Mutating a nanobody against the Veg protein

The target is the Veg protein from Bacillota.

Target sequence: MGEREELIRIRSALEKSVGQKVRLTAKKGRKKAVVRHGVIEETFPSIFTVKLDNTIEQLPSSSRRVSYSYTDILTKVIEIAKC

Starting nanobody, with both chains numbered sequentially as shown: QVQLVESGGGLVQAGGSLRLSCAASGRTYILKFTGWFRQAQGKEREFVATIRLSDGTTYYTNSVKGRFTISRDDATNTVYLQMNSLKPEDTAIYYCAAMVFDFEDEIPDPGFYLYWGQGTQVTVSS

The predicted pose of the binder on its target:
């Protein structure tokens, strides 16, 4: 199975998960990971977005949304768990 | 980038046992679950058992609970399905499948399994 087909299948799975609560574990530096919670918001041809859950942090509203590429899953830059 | 190869299928009499193996190769560190599905002739593919690779948590369909055991060997990237007390109704092609998404509290939908093996036939005669 080629990388393009892998990415298509990942996109298809995430399309089915729009609106689903997820936990994202993203690498930050050599040995650190940041865990975030949110809802899968939209899928696009190359990326998907996650609306982050409300937090105690004093963040601007625009910073409550993040995007990742489907490749980020294949390279384990992020890990996704459906809650 | 991940390949799954099943082995261990065959013909067995009712009441017998078989052990299926699923060897994973390639970029296996991205995998979160590896499990088994089966498809009997004329029927839709159905979930059998799966194991979360991070902590070893197992899930089974009701009709195989108490008879089948899924296990893993992390050193060899191999997942096993021990099938005991086999019944003619267990006759099917058994497929190994793996996914890159984790699920905390439920059995994942088949559409989330990214990689699939070619299948191995299990036939249980009466």

All structures and binding effects here are computed predictions, and none has been measured.

Introduced together into the binder, tryptophan in place of Arg27 and leucine in place of Ile30 give a predicted affinity far below that of the starting design. Both original residues lie in CDR1 and meet the target's Leu74, the arginine through a hydrogen bond to its backbone and the isoleucine through packing. The variant has no reliable bound structure, and the loss cannot be assigned to either mutation. The starting design remains the running best.

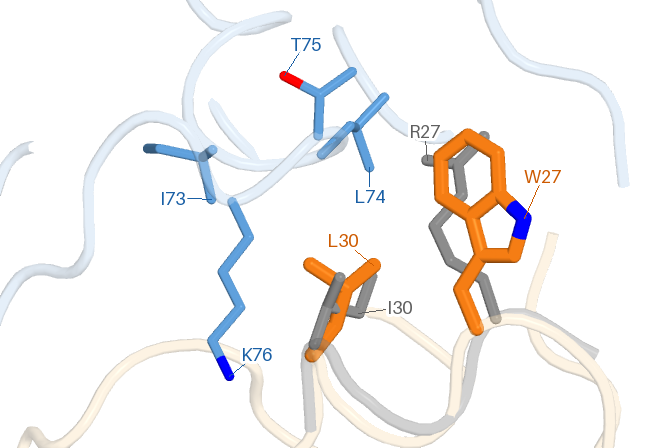
Tryptophan in place of Arg27 and leucine in place of Ile30 near target Leu74 and Lys76, with old side chains gray, new ones orange and target residues blue. Dashes in these pictures mark polar contacts in a single prediction; the text goes by what most predictions agree on, which may be fewer bonds.

The form with leucine in place of Phe101, in CDR3, is predicted to perform far worse than the running best. The phenylalanine rests against the target's Ala13, Leu14, Ile73 and Ile80, whereas the variant cannot be placed with confidence. Leucine is also hydrophobic, so this patch probably needs the size or flat shape of the ring.

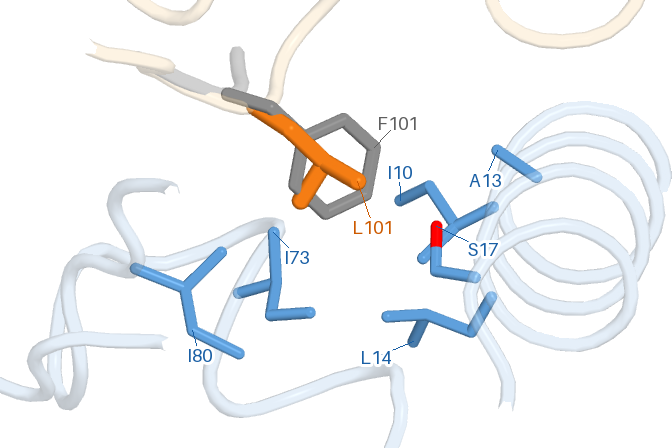
Leucine in place of Phe101, among target Ala13, Leu14, Ile73 and Ile80.

Carrying tryptophan in place of Phe103, also in CDR3, the binder forms a stronger modelled interaction and becomes the running best. The larger ring keeps the contact with target Lys82, reaches Ser17 and Ile80, and hydrogen bonds to the Ile80 backbone, which a phenyl ring cannot do. The binder's Asp105 and Glu106 gain salt bridges to target Lys82, although its Lys32, Val100 and Phe101 lose some packing.

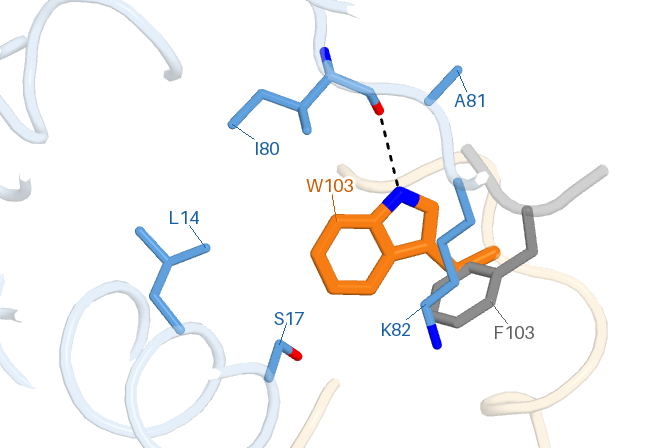
Tryptophan in place of Phe103, beside target Ser17, Ile80 and Lys82.

Tyrosine in place of Lys32 in CDR1, with phenylalanine back in place of Trp103, improves the predicted affinity, and both are carried forward. Lys32 forms a salt bridge with target Glu79 but sits near the like charge of target Lys76. Tyrosine packs against both and hydrogen bonds to Glu79, plausibly relieving the repulsion. The restored Phe103 gives up tryptophan's hydrogen bond but lies against target Leu14, Ile80, Ala81 and Lys82. Only Tyr32 now differs from the starting design, which suggests that it helps in this setting.

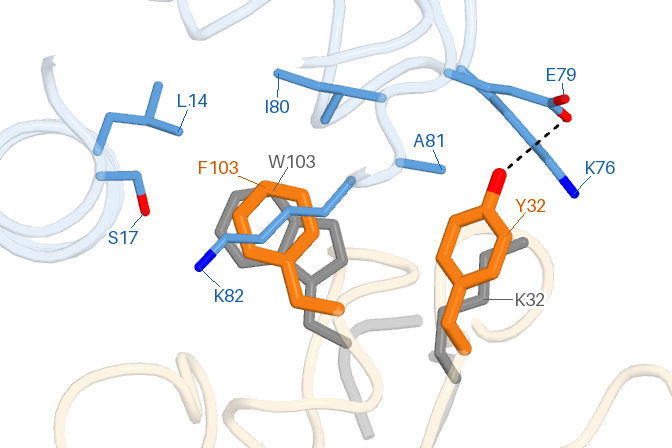
Tyrosine in place of Lys32 and phenylalanine in place of Trp103, with target Lys76, Glu79, Ile80 and Lys82.

With valine in place of Ile107, the binder is expected to outperform the running best, and it takes over that role. Neither side chain at this CDR3 position touches the target consistently, so the contacts do not explain the gain.

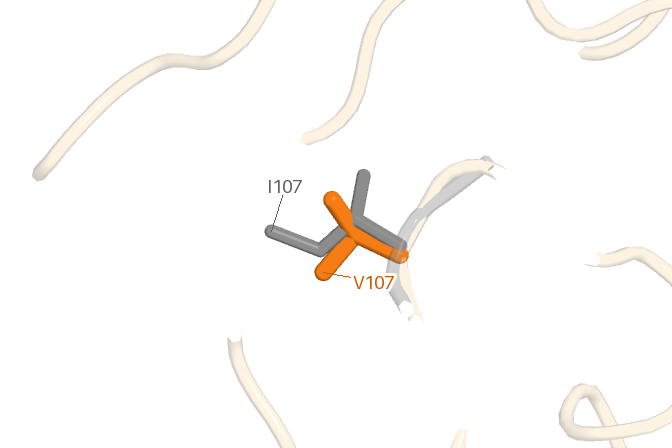
Valine in place of Ile107, with no target residue near enough to draw.

Carrying glycine in place of Phe101 and leucine in place of Phe112, both in CDR3, the binder has a far weaker computed interaction than the running best. Phe101 now covers target Ile10, Ala13 and Leu14, while Phe112 lies on target Ala13 and Lys16. No dependable complex emerges, probably because removing both rings strips much of the packing from this helix.

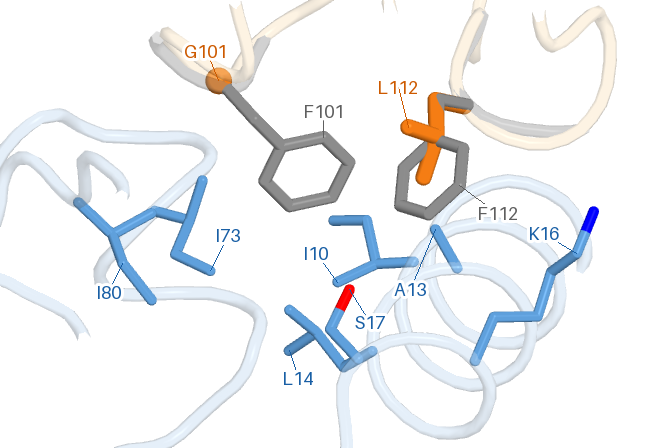
Glycine in place of Phe101 and leucine in place of Phe112, overlaid on the earlier pose near target Ala13, Leu14 and Lys16.

In the next step, arginine in place of Tyr32 and glycine in place of Asp105 severely compromise the predicted affinity. The mutations remove the tyrosine that bonds to target Glu79 and the CDR3 carboxylate that pairs with target Lys82. The variant's position on the target is uncertain, and either change could be responsible.

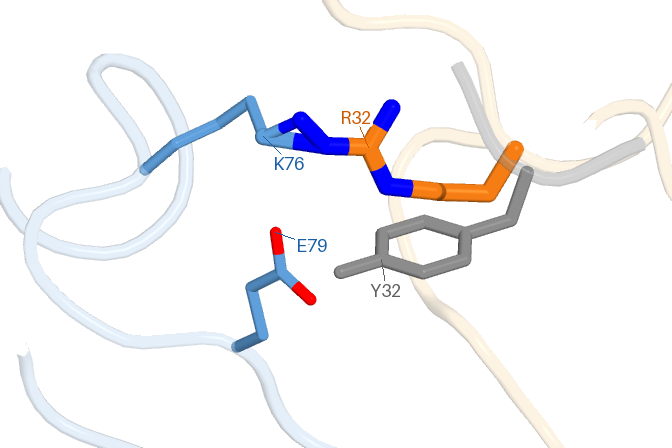
Arginine in place of Tyr32, near target Lys76 and Glu79.

The form with lysine in place of Tyr32 and arginine in place of Pro108 performs better in the prediction and becomes the running best. Lys32 recovers its salt bridge to target Glu79, along with its closeness to target Lys76, while the binder's Leu114 loses packing on target Glu6. Position 108, in CDR3, has no lasting target contact before or after. Replacing proline may let the loop settle differently, but this step does not separate the two mutations.

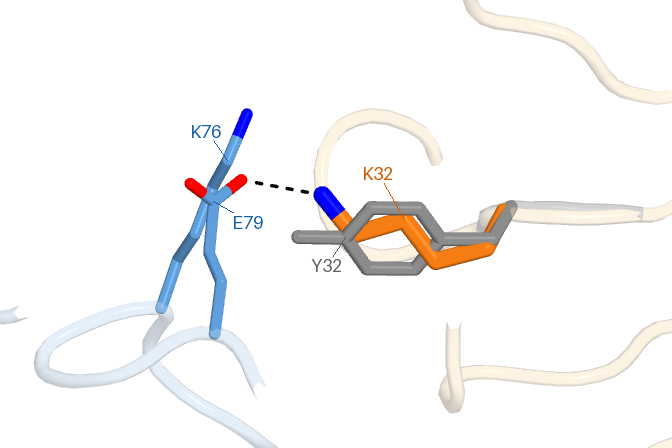
Lysine in place of Tyr32, near target Lys76 and Glu79.

With glutamate in place of Phe103, the modelled interaction is far weaker than that of the running best. The ring sits against target Leu14, Ile80, Ala81 and Lys82, and without it no convincing binding arrangement appears. Burying a negative charge in this largely nonpolar site likely costs more than the nearby lysine could repay.

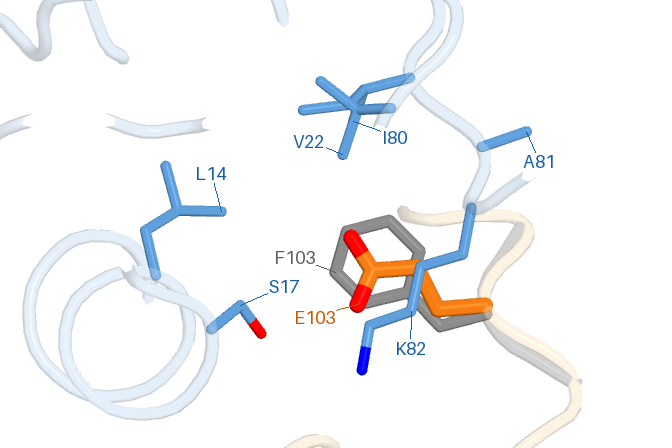
Glutamate in place of Phe103, overlaid on the earlier pose among target Leu14, Ile80 and Lys82.

Asparagine in place of Phe103, together with tryptophan in place of Phe112, sharply lowers the predicted affinity. There is no trustworthy structure to inspect. A small polar amide probably replaces the ring poorly against target Leu14 and Ile80, though extra bulk beside target Ala13 and Lys16 may also contribute.

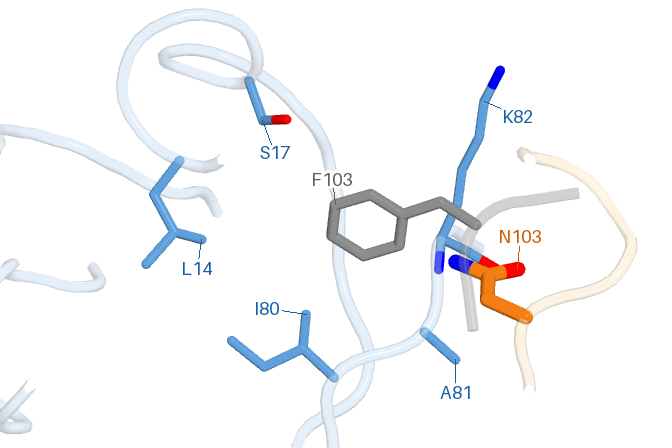
Asparagine in place of Phe103, near target Leu14, Ile80 and Lys82.

The form with valine in place of Asp102 and phenylalanine in place of Leu114 is predicted to fare far worse than the running best. Both original CDR3 residues hydrogen bond through their backbones, Asp102 to target Ile80 and Leu114 to target Arg9, and the leucine also packs against target Arg9 and Ile10. Differently shaped side chains might disturb these close fits, but the variant's placement is too uncertain to tell.

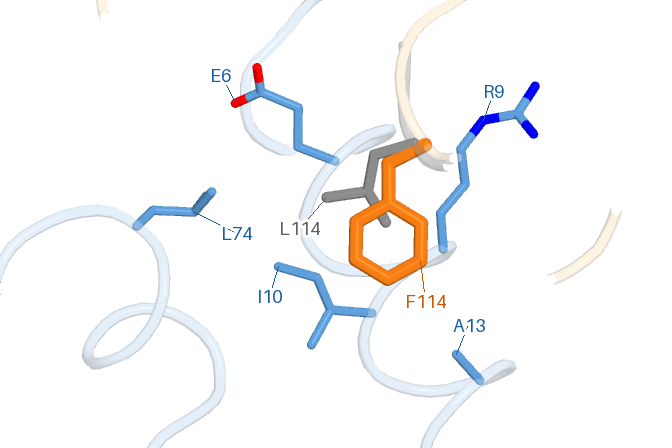
Phenylalanine in place of Leu114, beside target Glu6, Arg9 and Ile10.

Carrying tyrosine in place of Asp109 and glutamate in place of Phe112, the binder is expected to interact far more weakly than the running best. These CDR3 mutations take away the aspartate that pairs with target Lys16 and the ring that covers target Ala13 and Lys16. No clear binding mode remains, and either loss could matter.

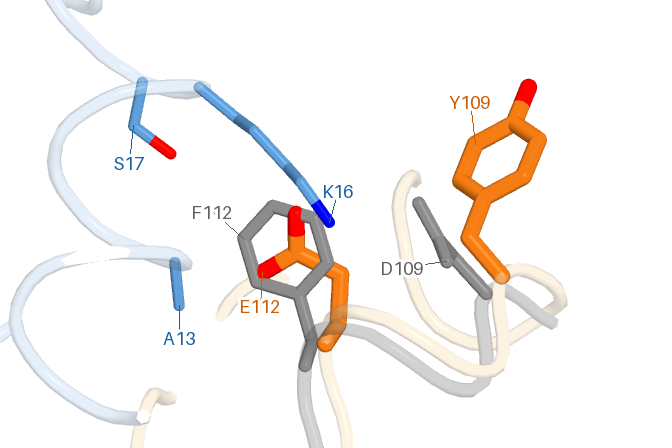
Tyrosine in place of Asp109 and glutamate in place of Phe112, near target Ala13 and Lys16.

Introduced alone, asparagine in place of Asp102 leaves the predicted affinity about the same, and the running best is unchanged. The backbone hydrogen bond to target Ile80 and the packing on Ala81 survive, though the binder's Tyr29 loses its hydrogen bond to target Lys76. Position 102 bonds through its main chain, which may be why its charge seems dispensable.

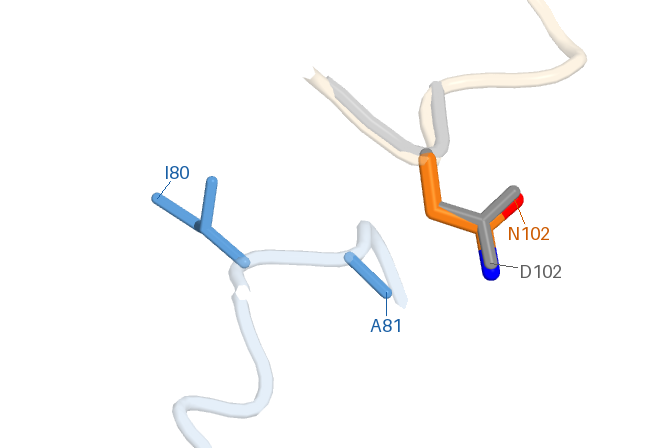
Asparagine in place of Asp102, alongside target Ile80 and Ala81.

The form with tryptophan in place of Asp105 is computed to perform worse than the running best. Tryptophan still leans on target Lys82 but cannot form the salt bridge, suggesting that charge is worth more than bulk here.

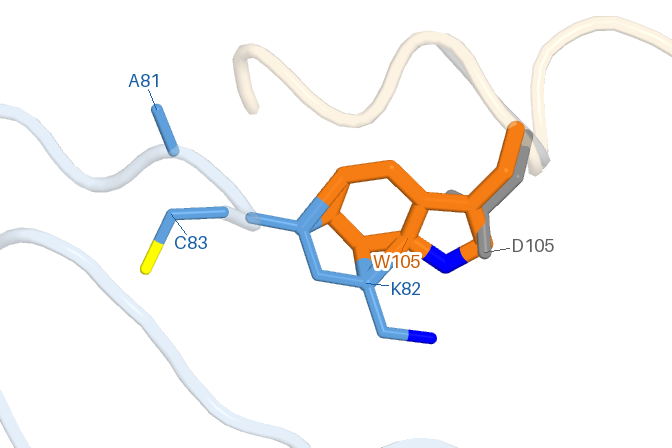
Tryptophan in place of Asp105, beside target Ala81, Lys82 and Cys83.

With tryptophan in place of Tyr29 in CDR1 and isoleucine in place of Leu114, the modelled interaction roughly matches that of the running best, and neither mutation is kept. Trp29 retains packing on target Lys76 but loses the backbone hydrogen bond. Ile114 preserves leucine's contacts with target Arg9 and Ile10 and also reaches Glu6. The changes may each be neutral, or they may cancel.

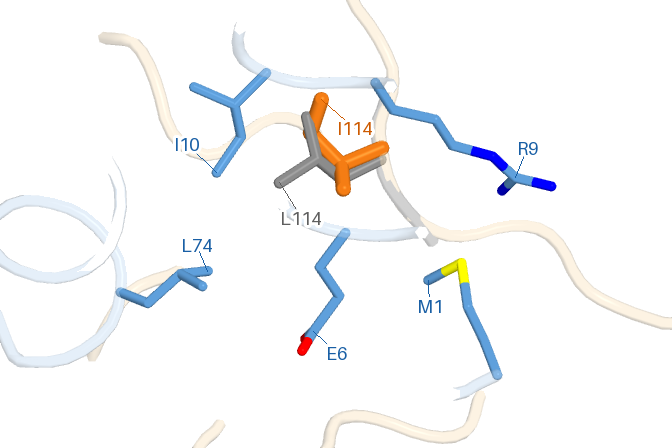
Isoleucine in place of Leu114, near target Glu6, Arg9 and Ile10.

Methionine in place of Phe103 reduces the predicted affinity. Where the ring packs against target Leu14, Ile80, Ala81 and Lys82, methionine only grazes Ser17, Val22, Ile40, Ile80 and Lys82. The binder's Glu106 also loses its salt bridge. A flexible hydrophobic chain apparently fills this site less well than an aromatic ring.

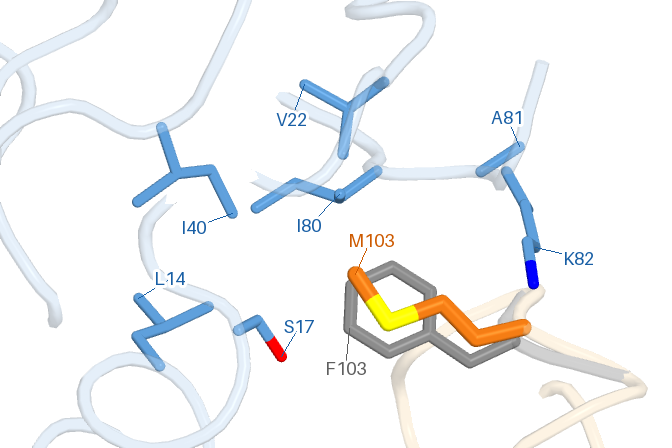
Methionine in place of Phe103, among target Ser17, Val22, Ile40, Ile80 and Lys82.

The form with arginine in place of Tyr115, in CDR3, is predicted to perform far worse than the running best. Both side chains pack against target Met1 and Glu6, the hydrogen bond to Glu6 becomes a salt bridge, and the binder's Leu114 gains packing there too. These contacts do not account for the loss, and they show that a new charge pair is no guarantee of improvement.

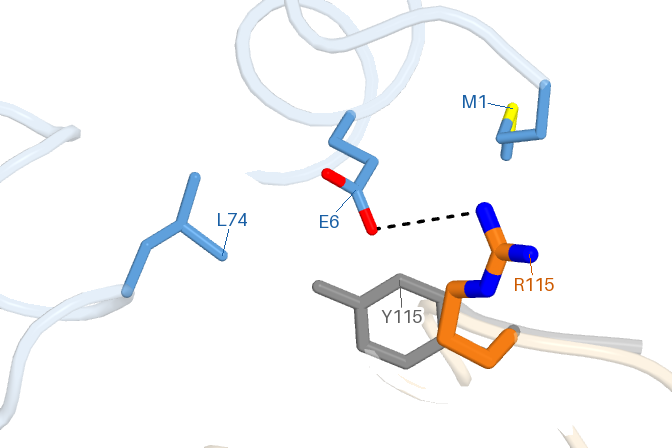
Arginine in place of Tyr115, near target Met1, Glu6 and Leu74.

Carrying proline in place of Asp102 and serine in place of Asp105, the binder forms a far weaker predicted interaction than the running best, with no well-defined complex. Proline lacks a backbone NH and could disrupt pairing with target Ile80, while serine cannot make the salt bridge to target Lys82.

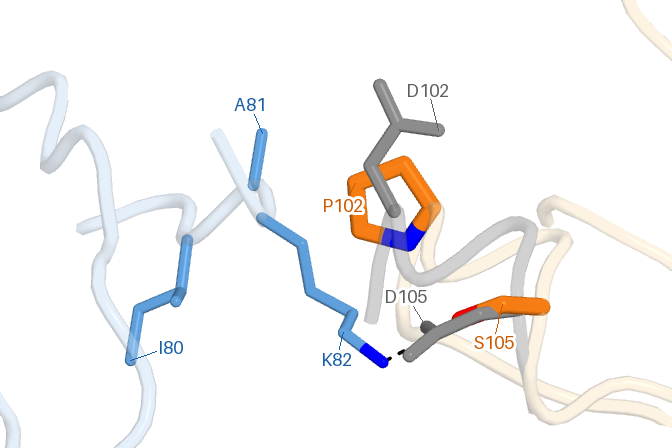
Proline in place of Asp102 and serine in place of Asp105, alongside target Ile80, Ala81 and Lys82.

The best design overall is: QVQLVESGGGLVQAGGSLRLSCAASGRTYILKFTGWFRQAQGKEREFVATIRLSDGTTYYTNSVKGRFTISRDDATNTVYLQMNSLKPEDTAIYYCAAMVFDFEDEVRDPGFYLYWGQGTQVTVSS

It is predicted to bind far better than the starting design, yet differs only by valine in place of Ile107 and arginine in place of Pro108. Neither makes steady contact with the target, so the benefit is presumably indirect, perhaps through the shape of CDR3.

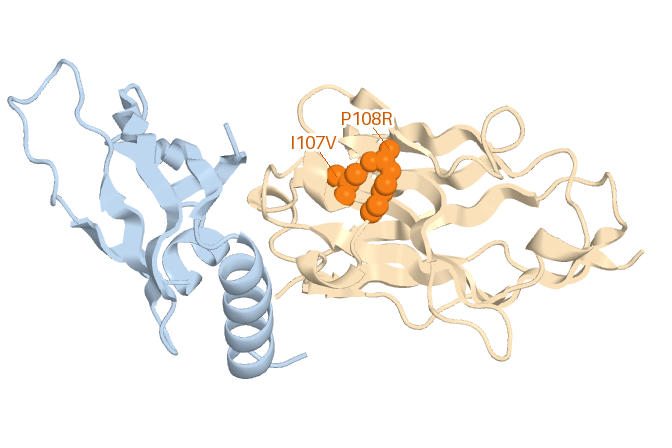
The whole final complex, with the target pale blue, the binder pale orange and the binder's Val107 and Arg108 as orange spheres.

For this target, the predictions favor an interface carried mainly by CDR3. They prefer phenylalanine at binder position 101 against target Ile10, Ala13 and Leu14, an aromatic ring at 103 beside target Ile80 and Lys82, and tyrosine at 115 by target Glu6. Position 105 is best kept acidic for target Lys82, while 102 accepts aspartate or asparagine with its backbone pairing intact. Evidence from paired mutations, which is less certain, supports keeping the binder's Arg27, Ile30, Asp109 and Phe112, with an aromatic residue at 29, lysine or tyrosine at 32, and leucine or isoleucine at 114. The predictions disfavor trading the interface rings for smaller, flexible or charged side chains, and they suggest room for improvement at loop positions such as 107 and 108, just outside the contact surface.